Interviewer: A lone tryptophan sits in a helix near the end of our target, the sporulation protein YabP from Eubacteriales. What are we starting with?

The target: MEDKVNSNTHHRLVINDRERVSITGVTDVISFDTDAVIIETEMGTLTIKGMDLHVNRLNLDKEELDLDGQIDSLEYSDGARYGSKGSWMSKLFG

The starting nanobody: QVQLQESGGGLVQAGGSLRLSCAASGNNFSILRMGWYRQAPGKERELVAGIGYSGKAEYADSVKGRFTISRDNAKNTVYLQMNSLKPEDTAVYYCAVGALNFGPDNRTLPYWGQGTQVTVSS

In silico complex, binder last:
């Protein structure tokens, strides 16, 4: 297996008790707030909604994210191609 | 807290080029999105370009094709290559980053640089 050439990390999501979430294949974090987390994954954009959300561990070089809280929903979307005019960027900068 | 150090501004003739750099540093943060805003006298601050940790970039329509944003994740540094500069590009350019705080305020927050002047003479 070629080293870095095969950089695809399998995207896995494990939810324990609707409160502990371990995620692999995380390529970016768009925003993290106590009630909503938006991340990019190898399989699309993932929005996690809930209450009291906290990041336990983030390592974007390994594409890993662990968080906990009260999980209400998880939704995948294919996000717009690049060209969604500043929408994801402007969420952080206003 | 996150500290931002901008560099690369200055005076240049129309048609010329400049390269801006912004290095982010801080303890207990992950530097996520990085970008550049600009503000000309009497005008509102506007987004010029932004780039995510993955390298996905966005540009204002007024700079597409002339400006290129890039980043070095190992150095937490973002660059803006500005080509074919016009007098209307004259502004203070501000580095901005979104960073995830691992402390008590465990969420993404915006941080801003001091600004660097870019002046394009006709």
């Amino acid at each position: 297996m070629e080293d870095k050439v095969n950089s695809n990390t399998h995207h896995r999501l494990v939810i324990n008790d609707r409160e502990r979430v371990s995620i692999t294949g995380v390529t970016d974090v768009i925003s993290f707030d106590t009630d909503a987390v938006i991340i990019e994954t190898e399989m699309g954009t993932l929005t996690i909604k809930g209450m009291d959300l906290h990041v336990n561990r983030l390592n974007l070089d390994k594409e890993e994210l662990d968080l906990d809280g009260q999980i209400d929903s998880l939704e995948y979307s294919d996000g717009a191609r690049y060209g969604s005019k500043g929408s994801w960027m402007s969420k952080l900068f206003g | 807290q996150v500290q931002l150090q901008e560099s690369g501004g200055g005076l240049v003739q129309a048609g010329g080029s400049l390269r801006l750099s912004c290095a982010a540093s801080g303890n207990n943060f992950s530097i996520l999105r990085m970008g550049w805003y600009r503000q000309a006298p009497g005008k509102e601050r506007e987004l010029v370009a932004g780039i995510g940790y993955s390298g996905k970039a966005e540009y204002a329509d007024s700079v597409k094709g002339r400006f290129t944003i890039s980043r070095d994740n190992a150095k937490n540094t973002v660059y803006l290559q500005m080509n074919s500069l016009k007098p209307e590009d004259t502004a203070v350019y501000y580095c901005a980053v979104g960073a995830l705080n691992f402390g008590p305020d465990n969420r993404t927050l915006p941080y801003w640089g001091q600004g660097t002047q870019v002046t394009v003479s006709s």

Designer: That is Trp88, and the nanobody meets both its helix and the target's strands. Every structure and outcome here is computed, so even a believable effect is unmeasured. Numbering is sequential along each chain. Changed residues are the nanobody's, and their partners are the target's.

Interviewer: Take Tyr59Ile, Phe102Val and Leu109Val. Only Phe102, in CDR3, has steady contacts, with Val55 and Leu58.

Designer: The predicted effect is negative. Val102 keeps Val55 but loses Leu58, perhaps for lack of reach. The starting design remains the parent, the best so far, on which each mutant is built.

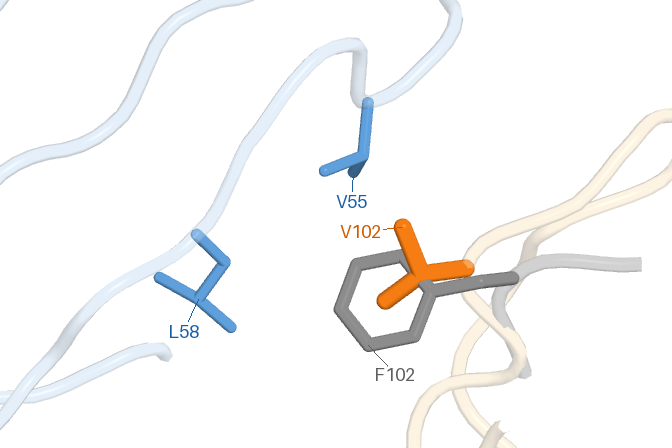
Phe102Val near Val55 and Leu58, with the old side chain gray, the new one orange and target residues blue. Here and below, any dashes link polar atoms that lie close in one sampled model; the text goes by what most predictions agree on, which may be fewer bonds.

Interviewer: What about Ile31Val, Gly52Lys and Gly98Phe? Ile31 has no steady partner, Gly52 in CDR2 grazes Asp28, and Gly98 in CDR3 grazes Leu92 and Phe93.

Designer: The modelled interaction gets stronger, making this the parent. Lys52 forms a salt bridge with Glu40 and lies against Trp88, while Phe98 rests on Leu92 and Phe93. Both plausibly fill space the glycines left empty, though neither is tested alone.

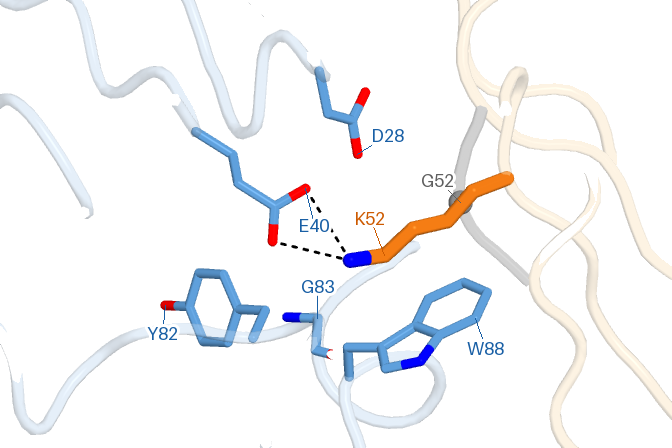
Gly52Lys with Asp28, Glu40 and Trp88.

Interviewer: And Gly35Tyr with Thr108Trp? Gly35 brushes Met89. Thr108, in CDR3, lies on Ser31 and Phe32, hydrogen-bonding backbone to backbone with the latter.

Designer: That is computed to be strongly unfavorable, and no reliable binding arrangement emerges. Either large ring might crowd the interface.

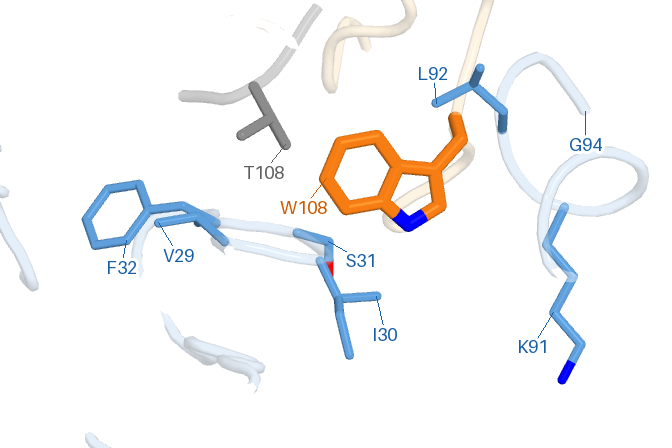
Thr108Trp laid onto the parent's pose, near Ser31, Phe32 and Leu92.

Interviewer: Consider Phe98Leu and Asn106Ser. Phe98 covers Leu92 and Phe93, while Asn106, in CDR3, touches His54 and bonds to Val55's backbone.

Designer: The pair is predicted to destabilize the complex greatly. The model cannot place the nanobody with confidence, so contacts offer no explanation.

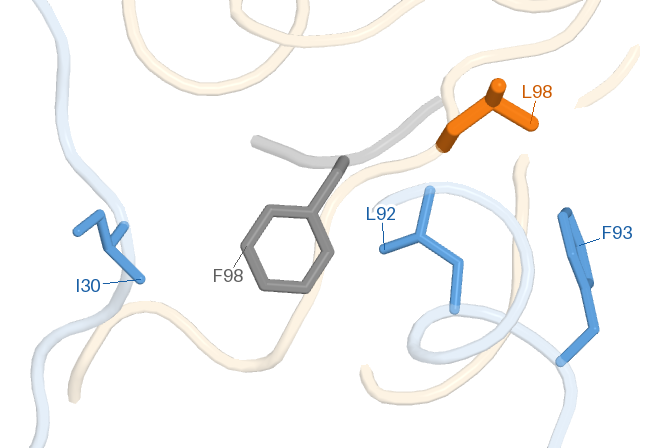
Phe98Leu with Ile30, Leu92 and Phe93.

Interviewer: Next come Arg33Glu, Phe102Leu and Tyr111Lys. Arg33, in CDR1, pairs with Asp28, bonds to the Val29 and Ile30 backbone, and touches Trp88 and Leu92. Phe102 spans Val55 through Leu58, and Tyr111 has no steady partner.

Designer: The modelled interaction gets much weaker. Glu33 retains only Trp88, and Leu102 only Val55. Reversing the charge near Asp28 probably contributes, as glutamate can neither pair with it nor donate hydrogen bonds.

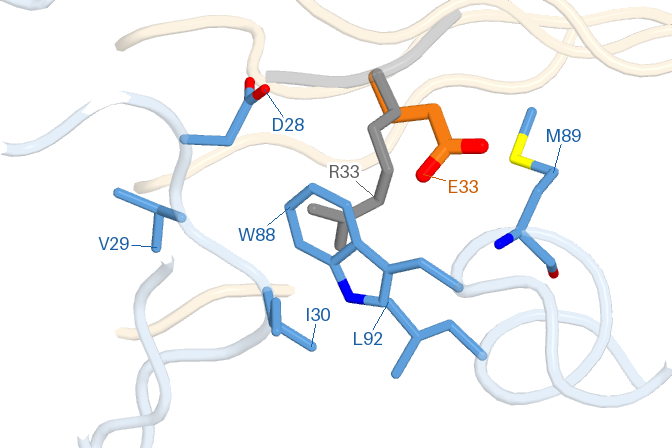
Arg33Glu with Asp28, Val29, Ile30 and Trp88.

Interviewer: How about Ser30Pro, Gly50Ala, Val97Met and Thr108Ser? The first three old residues skim Leu58, Trp88 and Met89, and Phe93, respectively. Thr108 holds Ser31 and Phe32.

Designer: This mutant is computed to be unfavorable. Pro30 gains Leu58 and Leu60, and Ser108 keeps the Phe32 bonds but loses Ser31. Threonine's methyl may matter, although two nanobody bonds to Met89's backbone also disappear.

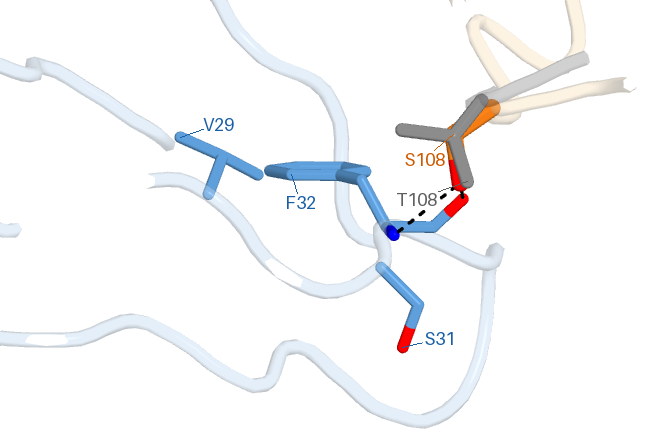
Thr108Ser with Val29, Ser31 and Phe32.

Interviewer: What of Ala96Met and Asn106Ile? Ala96 sits against Phe93, and Asn106 has His54 and its bond to Val55.

Designer: The predicted effect is strongly negative. Met96 still meets Phe93, and Ile106 touches Phe32 and His54, but the Val55 bond is gone. That backbone likely needs a polar partner, though methionine's bulk could also hurt.

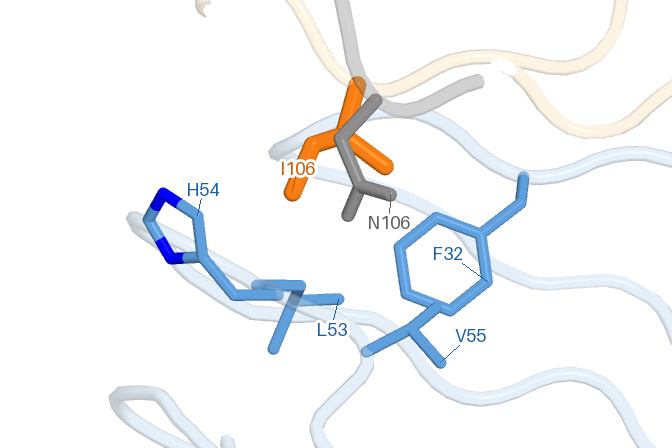
Asn106Ile with Phe32, His54 and Val55.

Interviewer: Now Gly50Ser, Phe102Ser, Thr108Leu and Pro110Val. Gly50 skims Trp88 and Met89, Phe102 covers Val55 through Leu58, Thr108 bonds to Phe32, and Pro110 touches Phe93.

Designer: Together they are computed to be highly unfavorable. The nanobody shifts, positions 50, 102 and 110 have no steady contacts, and Leu108 touches Val29 and Ser31 without bonding to Phe32. Several anchors seem to go at once.

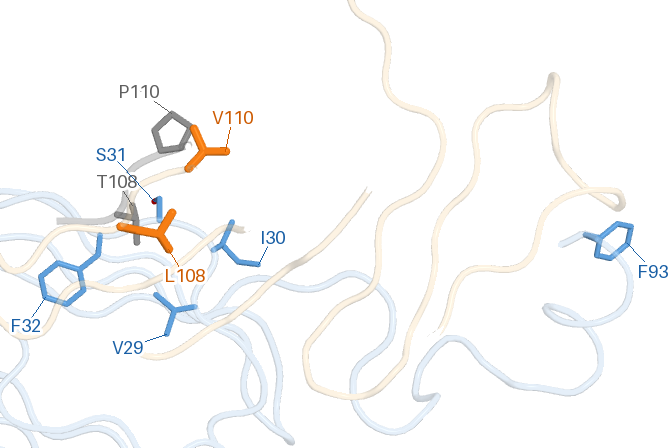
Thr108Leu and Pro110Val with Ser31, Phe32 and Phe93.

Interviewer: And Val31Leu, Lys56Arg and Thr108Ile? Val31 grazes Leu60, Lys56 grazes Gly83 and Trp88, and Thr108 is bonded to Phe32.

Designer: The modelled interaction weakens sharply. Leu31 and Arg56 find no steady partners. Ile108 lies on Val29, Ser31 and Phe32 without the hydrogen bonds, suggesting that greasy contact cannot replace them.

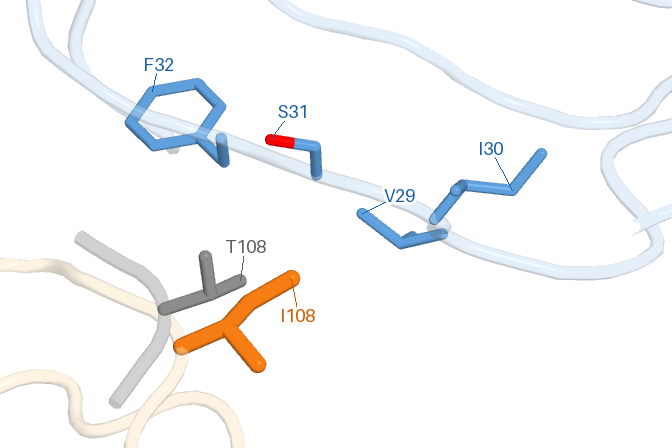
Thr108Ile with Val29, Ser31 and Phe32.

Interviewer: Take Arg33Tyr, Gly50Ser, Phe98Ile and Phe102Val. Arg33 pairs with Asp28, Gly50 skims Trp88 and Met89, Phe98 covers Leu92 and Phe93, and Phe102 spans Val55 through Leu58.

Designer: The predicted effect is large and negative, with no trustworthy pose. Removing a charge and two phenyl rings may cost too much.

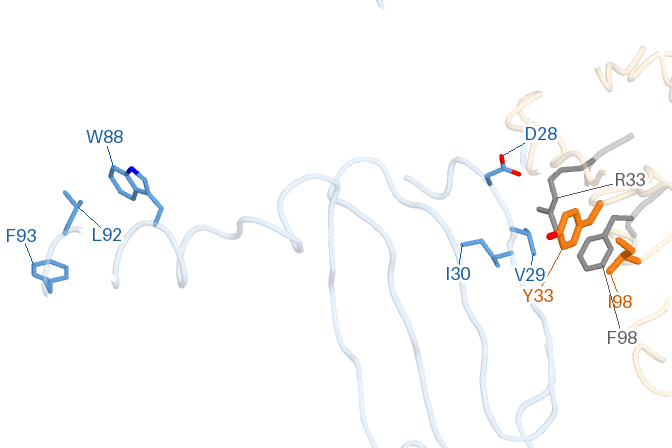
Arg33Tyr and Phe98Ile with Asp28, Trp88, Leu92 and Phe93.

Interviewer: What about Ala96Pro, at the Phe93 contact, and Phe102Arg, on the Val55 to Leu58 stretch?

Designer: They are predicted to destabilize the complex severely. Pro96 keeps Phe93, but Arg102 only brushes Val55, and the nanobody's Arg33 loses its salt bridge. A charge probably suits that largely hydrophobic patch poorly, and proline may distort CDR3's base.

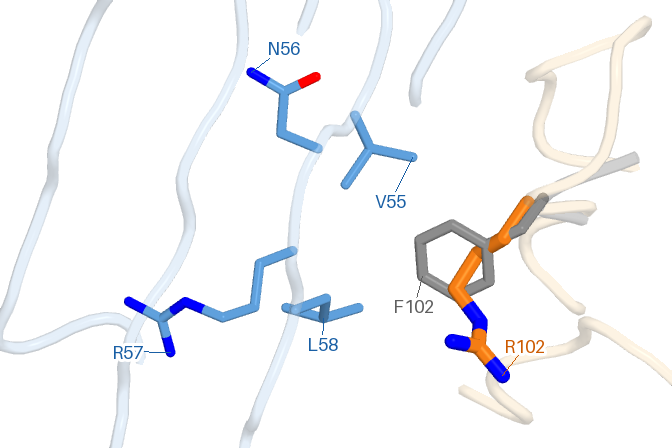
Phe102Arg with Val55, Asn56, Arg57 and Leu58.

Interviewer: And Ser54Asn with Lys56Ser, both in CDR2? Ser54 has no steady partner, and Lys56 grazes Gly83 and Trp88.

Designer: The predicted effect is about neutral, so the parent stays. Neither new residue makes lasting contact, consistent with peripheral positions.

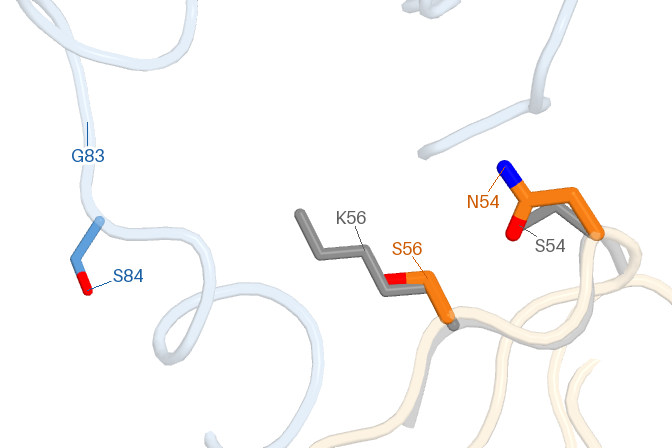
Lys56Ser and Ser54Asn near Gly83 and Ser84.

Interviewer: Consider Ser30Phe, Phe98Tyr, Asn106Ser and Pro110Asp. Ser30, in CDR1, skims Leu58, Phe98 covers Leu92 and Phe93, Asn106 meets His54 and Val55, and Pro110 touches Phe93.

Designer: This is computed to be favorable and becomes the parent. Phe30 rests on Leu58 and Leu60, Tyr98 bonds to Ile30's backbone, and Asp110 only brushes Leu92. Ser106 keeps the Val55 bond and also touches Phe32. Added packing and hydrogen bonding probably share the credit. Serine's presence here also points to Leu98 as the trouble in the earlier Asn106Ser mutant.

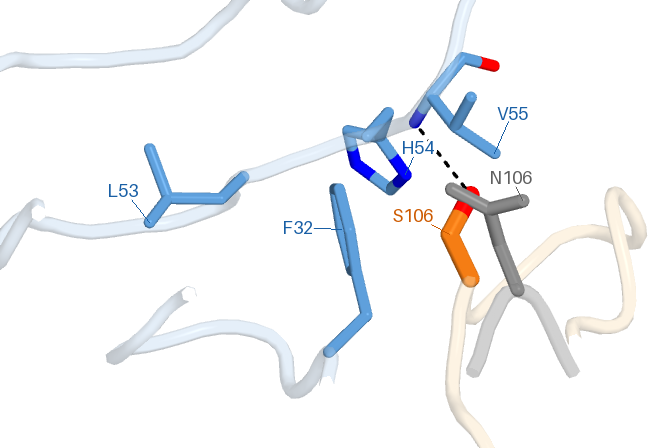
Asn106Ser with Phe32, His54 and Val55.

Interviewer: Then Ser54Asn with Asp105Pro? Ser54 lacks steady contacts, and Asp105, in CDR3, grazes Thr34.

Designer: These are predicted to stabilize the complex, and both carry forward. Asn54 still has no partner and Pro105 merely brushes Thr34 and His54, so contacts don't explain it. Proline might stiffen the loop.

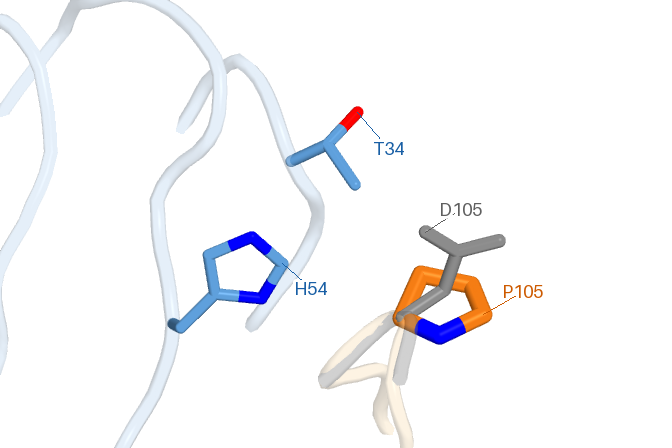
Asp105Pro with Thr34 and His54.

Interviewer: How about Phe30Leu and Leu100Glu? Phe30 lies on Leu58 and Leu60, and Leu100, in CDR3, on Phe32 and Val55.

Designer: The modelled interaction becomes far weaker. Both keep their partners, and Glu100 even adds Leu58. The likely cost is burying a charge among hydrophobic side chains, though the lost ring may count too.

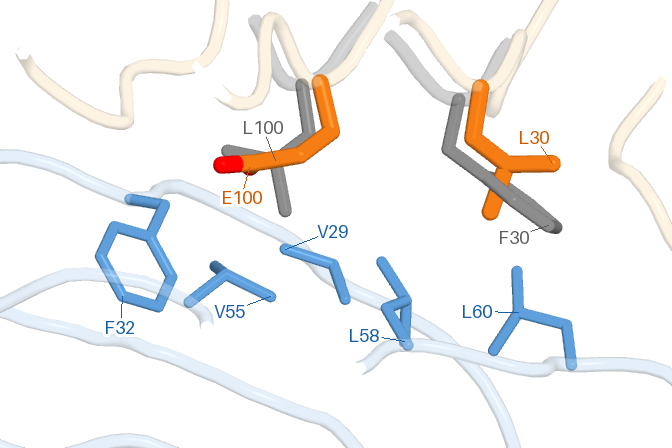
Leu100Glu and Phe30Leu with Phe32, Val55, Leu58 and Leu60.

Interviewer: And Gly50Asp with Thr108Arg? Gly50 skims Trp88, Met89 and Phe93, while Thr108 holds Ser31 and Phe32.

Designer: The predicted effect is heavily negative. Asp50 pairs with Lys91, and Arg108 bonds to the Ile30 and Phe32 backbone, but the nanobody shifts and its Arg33 loses Val29 and Leu92. The new bonds apparently come at the expense of fit.

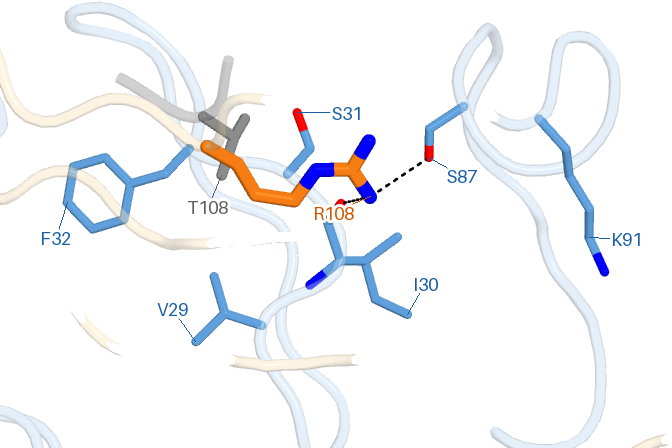
Thr108Arg with Ile30, Ser31 and Phe32.

Interviewer: What of Tyr98Leu, Pro104Ser and Asp110Pro? Tyr98 bonds to Ile30 and touches Lys91 and Leu92. Pro104 grazes His54, and Asp110 grazes Lys91 and Leu92.

Designer: This mutant is computed to be very unfavorable, with no dependable placement. Both Leu98 mutants end this way, suggesting an aromatic ring is needed there.

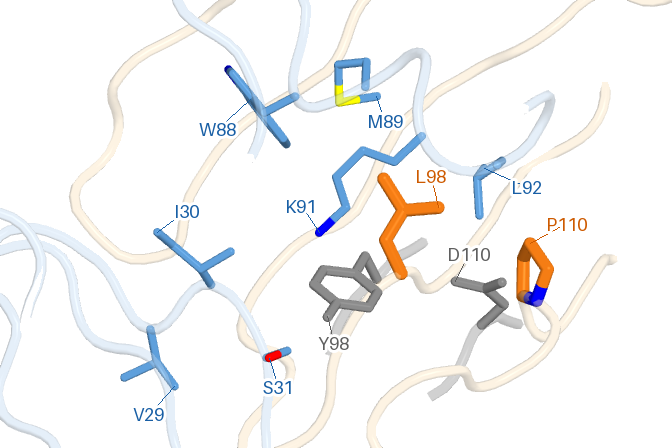
Tyr98Leu and Asp110Pro with Ile30, Lys91 and Leu92.

Interviewer: Take Arg33Trp and Leu100Tyr. Arg33 engages Asp28, Val29, Trp88 and Leu92, and Leu100 sits on Phe32 and Val55.

Designer: They are predicted to destabilize the complex greatly. Trp33 spreads over the helix and Tyr100 bonds to Val55's backbone, but the pose moves and arginine's polar links vanish. Extra bulk seems a poor substitute for them.

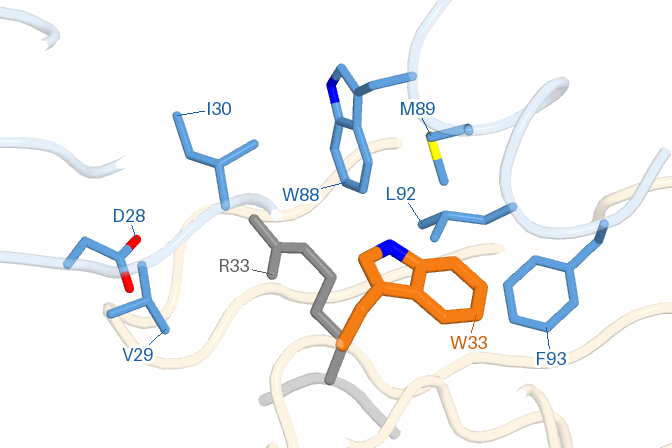
Arg33Trp with Asp28, Trp88, Met89, Leu92 and Phe93.

Interviewer: And Leu32Asp, Arg33His and Gly50Ile? Leu32, in CDR1, touches Val29, Arg33 pairs with Asp28, and Gly50 skims the helix.

Designer: The modelled interaction gets weaker. Ile50 gains packing against Trp88 and Leu92, but His33 keeps only Trp88, and Asp32 lands near Asp28. Repulsion and the lost salt bridge are plausible causes.

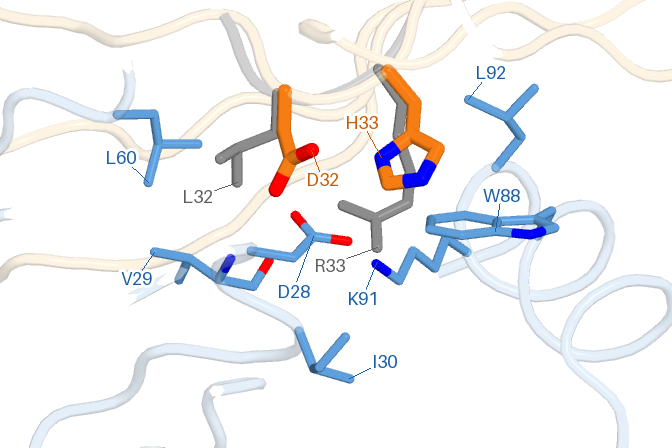
Arg33His and Leu32Asp with Asp28, Val29 and Trp88.

Interviewer: Which design comes out best?

Designer: The parent that gained Ser54Asn and Asp105Pro. It also carries Ser30Phe, Ile31Val, Gly52Lys, Gly98Tyr, Asn106Ser and Pro110Asp. It is predicted to be far more favorable than the start, with a confidently modelled interface.

Its sequence: QVQLQESGGGLVQAGGSLRLSCAASGNNFFVLRMGWYRQAPGKERELVAGIKYNGKAEYADSVKGRFTISRDNAKNTVYLQMNSLKPEDTAVYYCAVYALNFGPPSRTLDYWGQGTQVTVSS

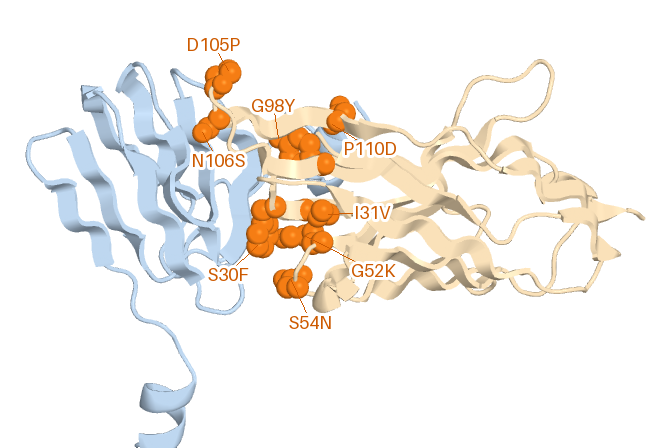
The whole final complex, target pale blue and nanobody pale orange, with side chains that differ from the start as orange spheres.

Interviewer: So what does this target want?

Designer: Most changes come in groups, so these are inferences. The predictions favor positive charge facing the target's Asp28, supplied by Arg33 and, in the final model, Lys52. They favor an aromatic at nanobody position 98 beside the helix, and hydrophobic side chains at 30, 32, 100 and 102 over the target's Val29, Phe32, Val55, Leu58 and Leu60. Small polar residues, Ser106 and Thr108, suit the backbone of the target's Val55 and Phe32. The predictions disfavor replacing Arg33, shrinking Phe102, putting charge at 32, 100 or 102, and adding bulk at 50, 96 or 108.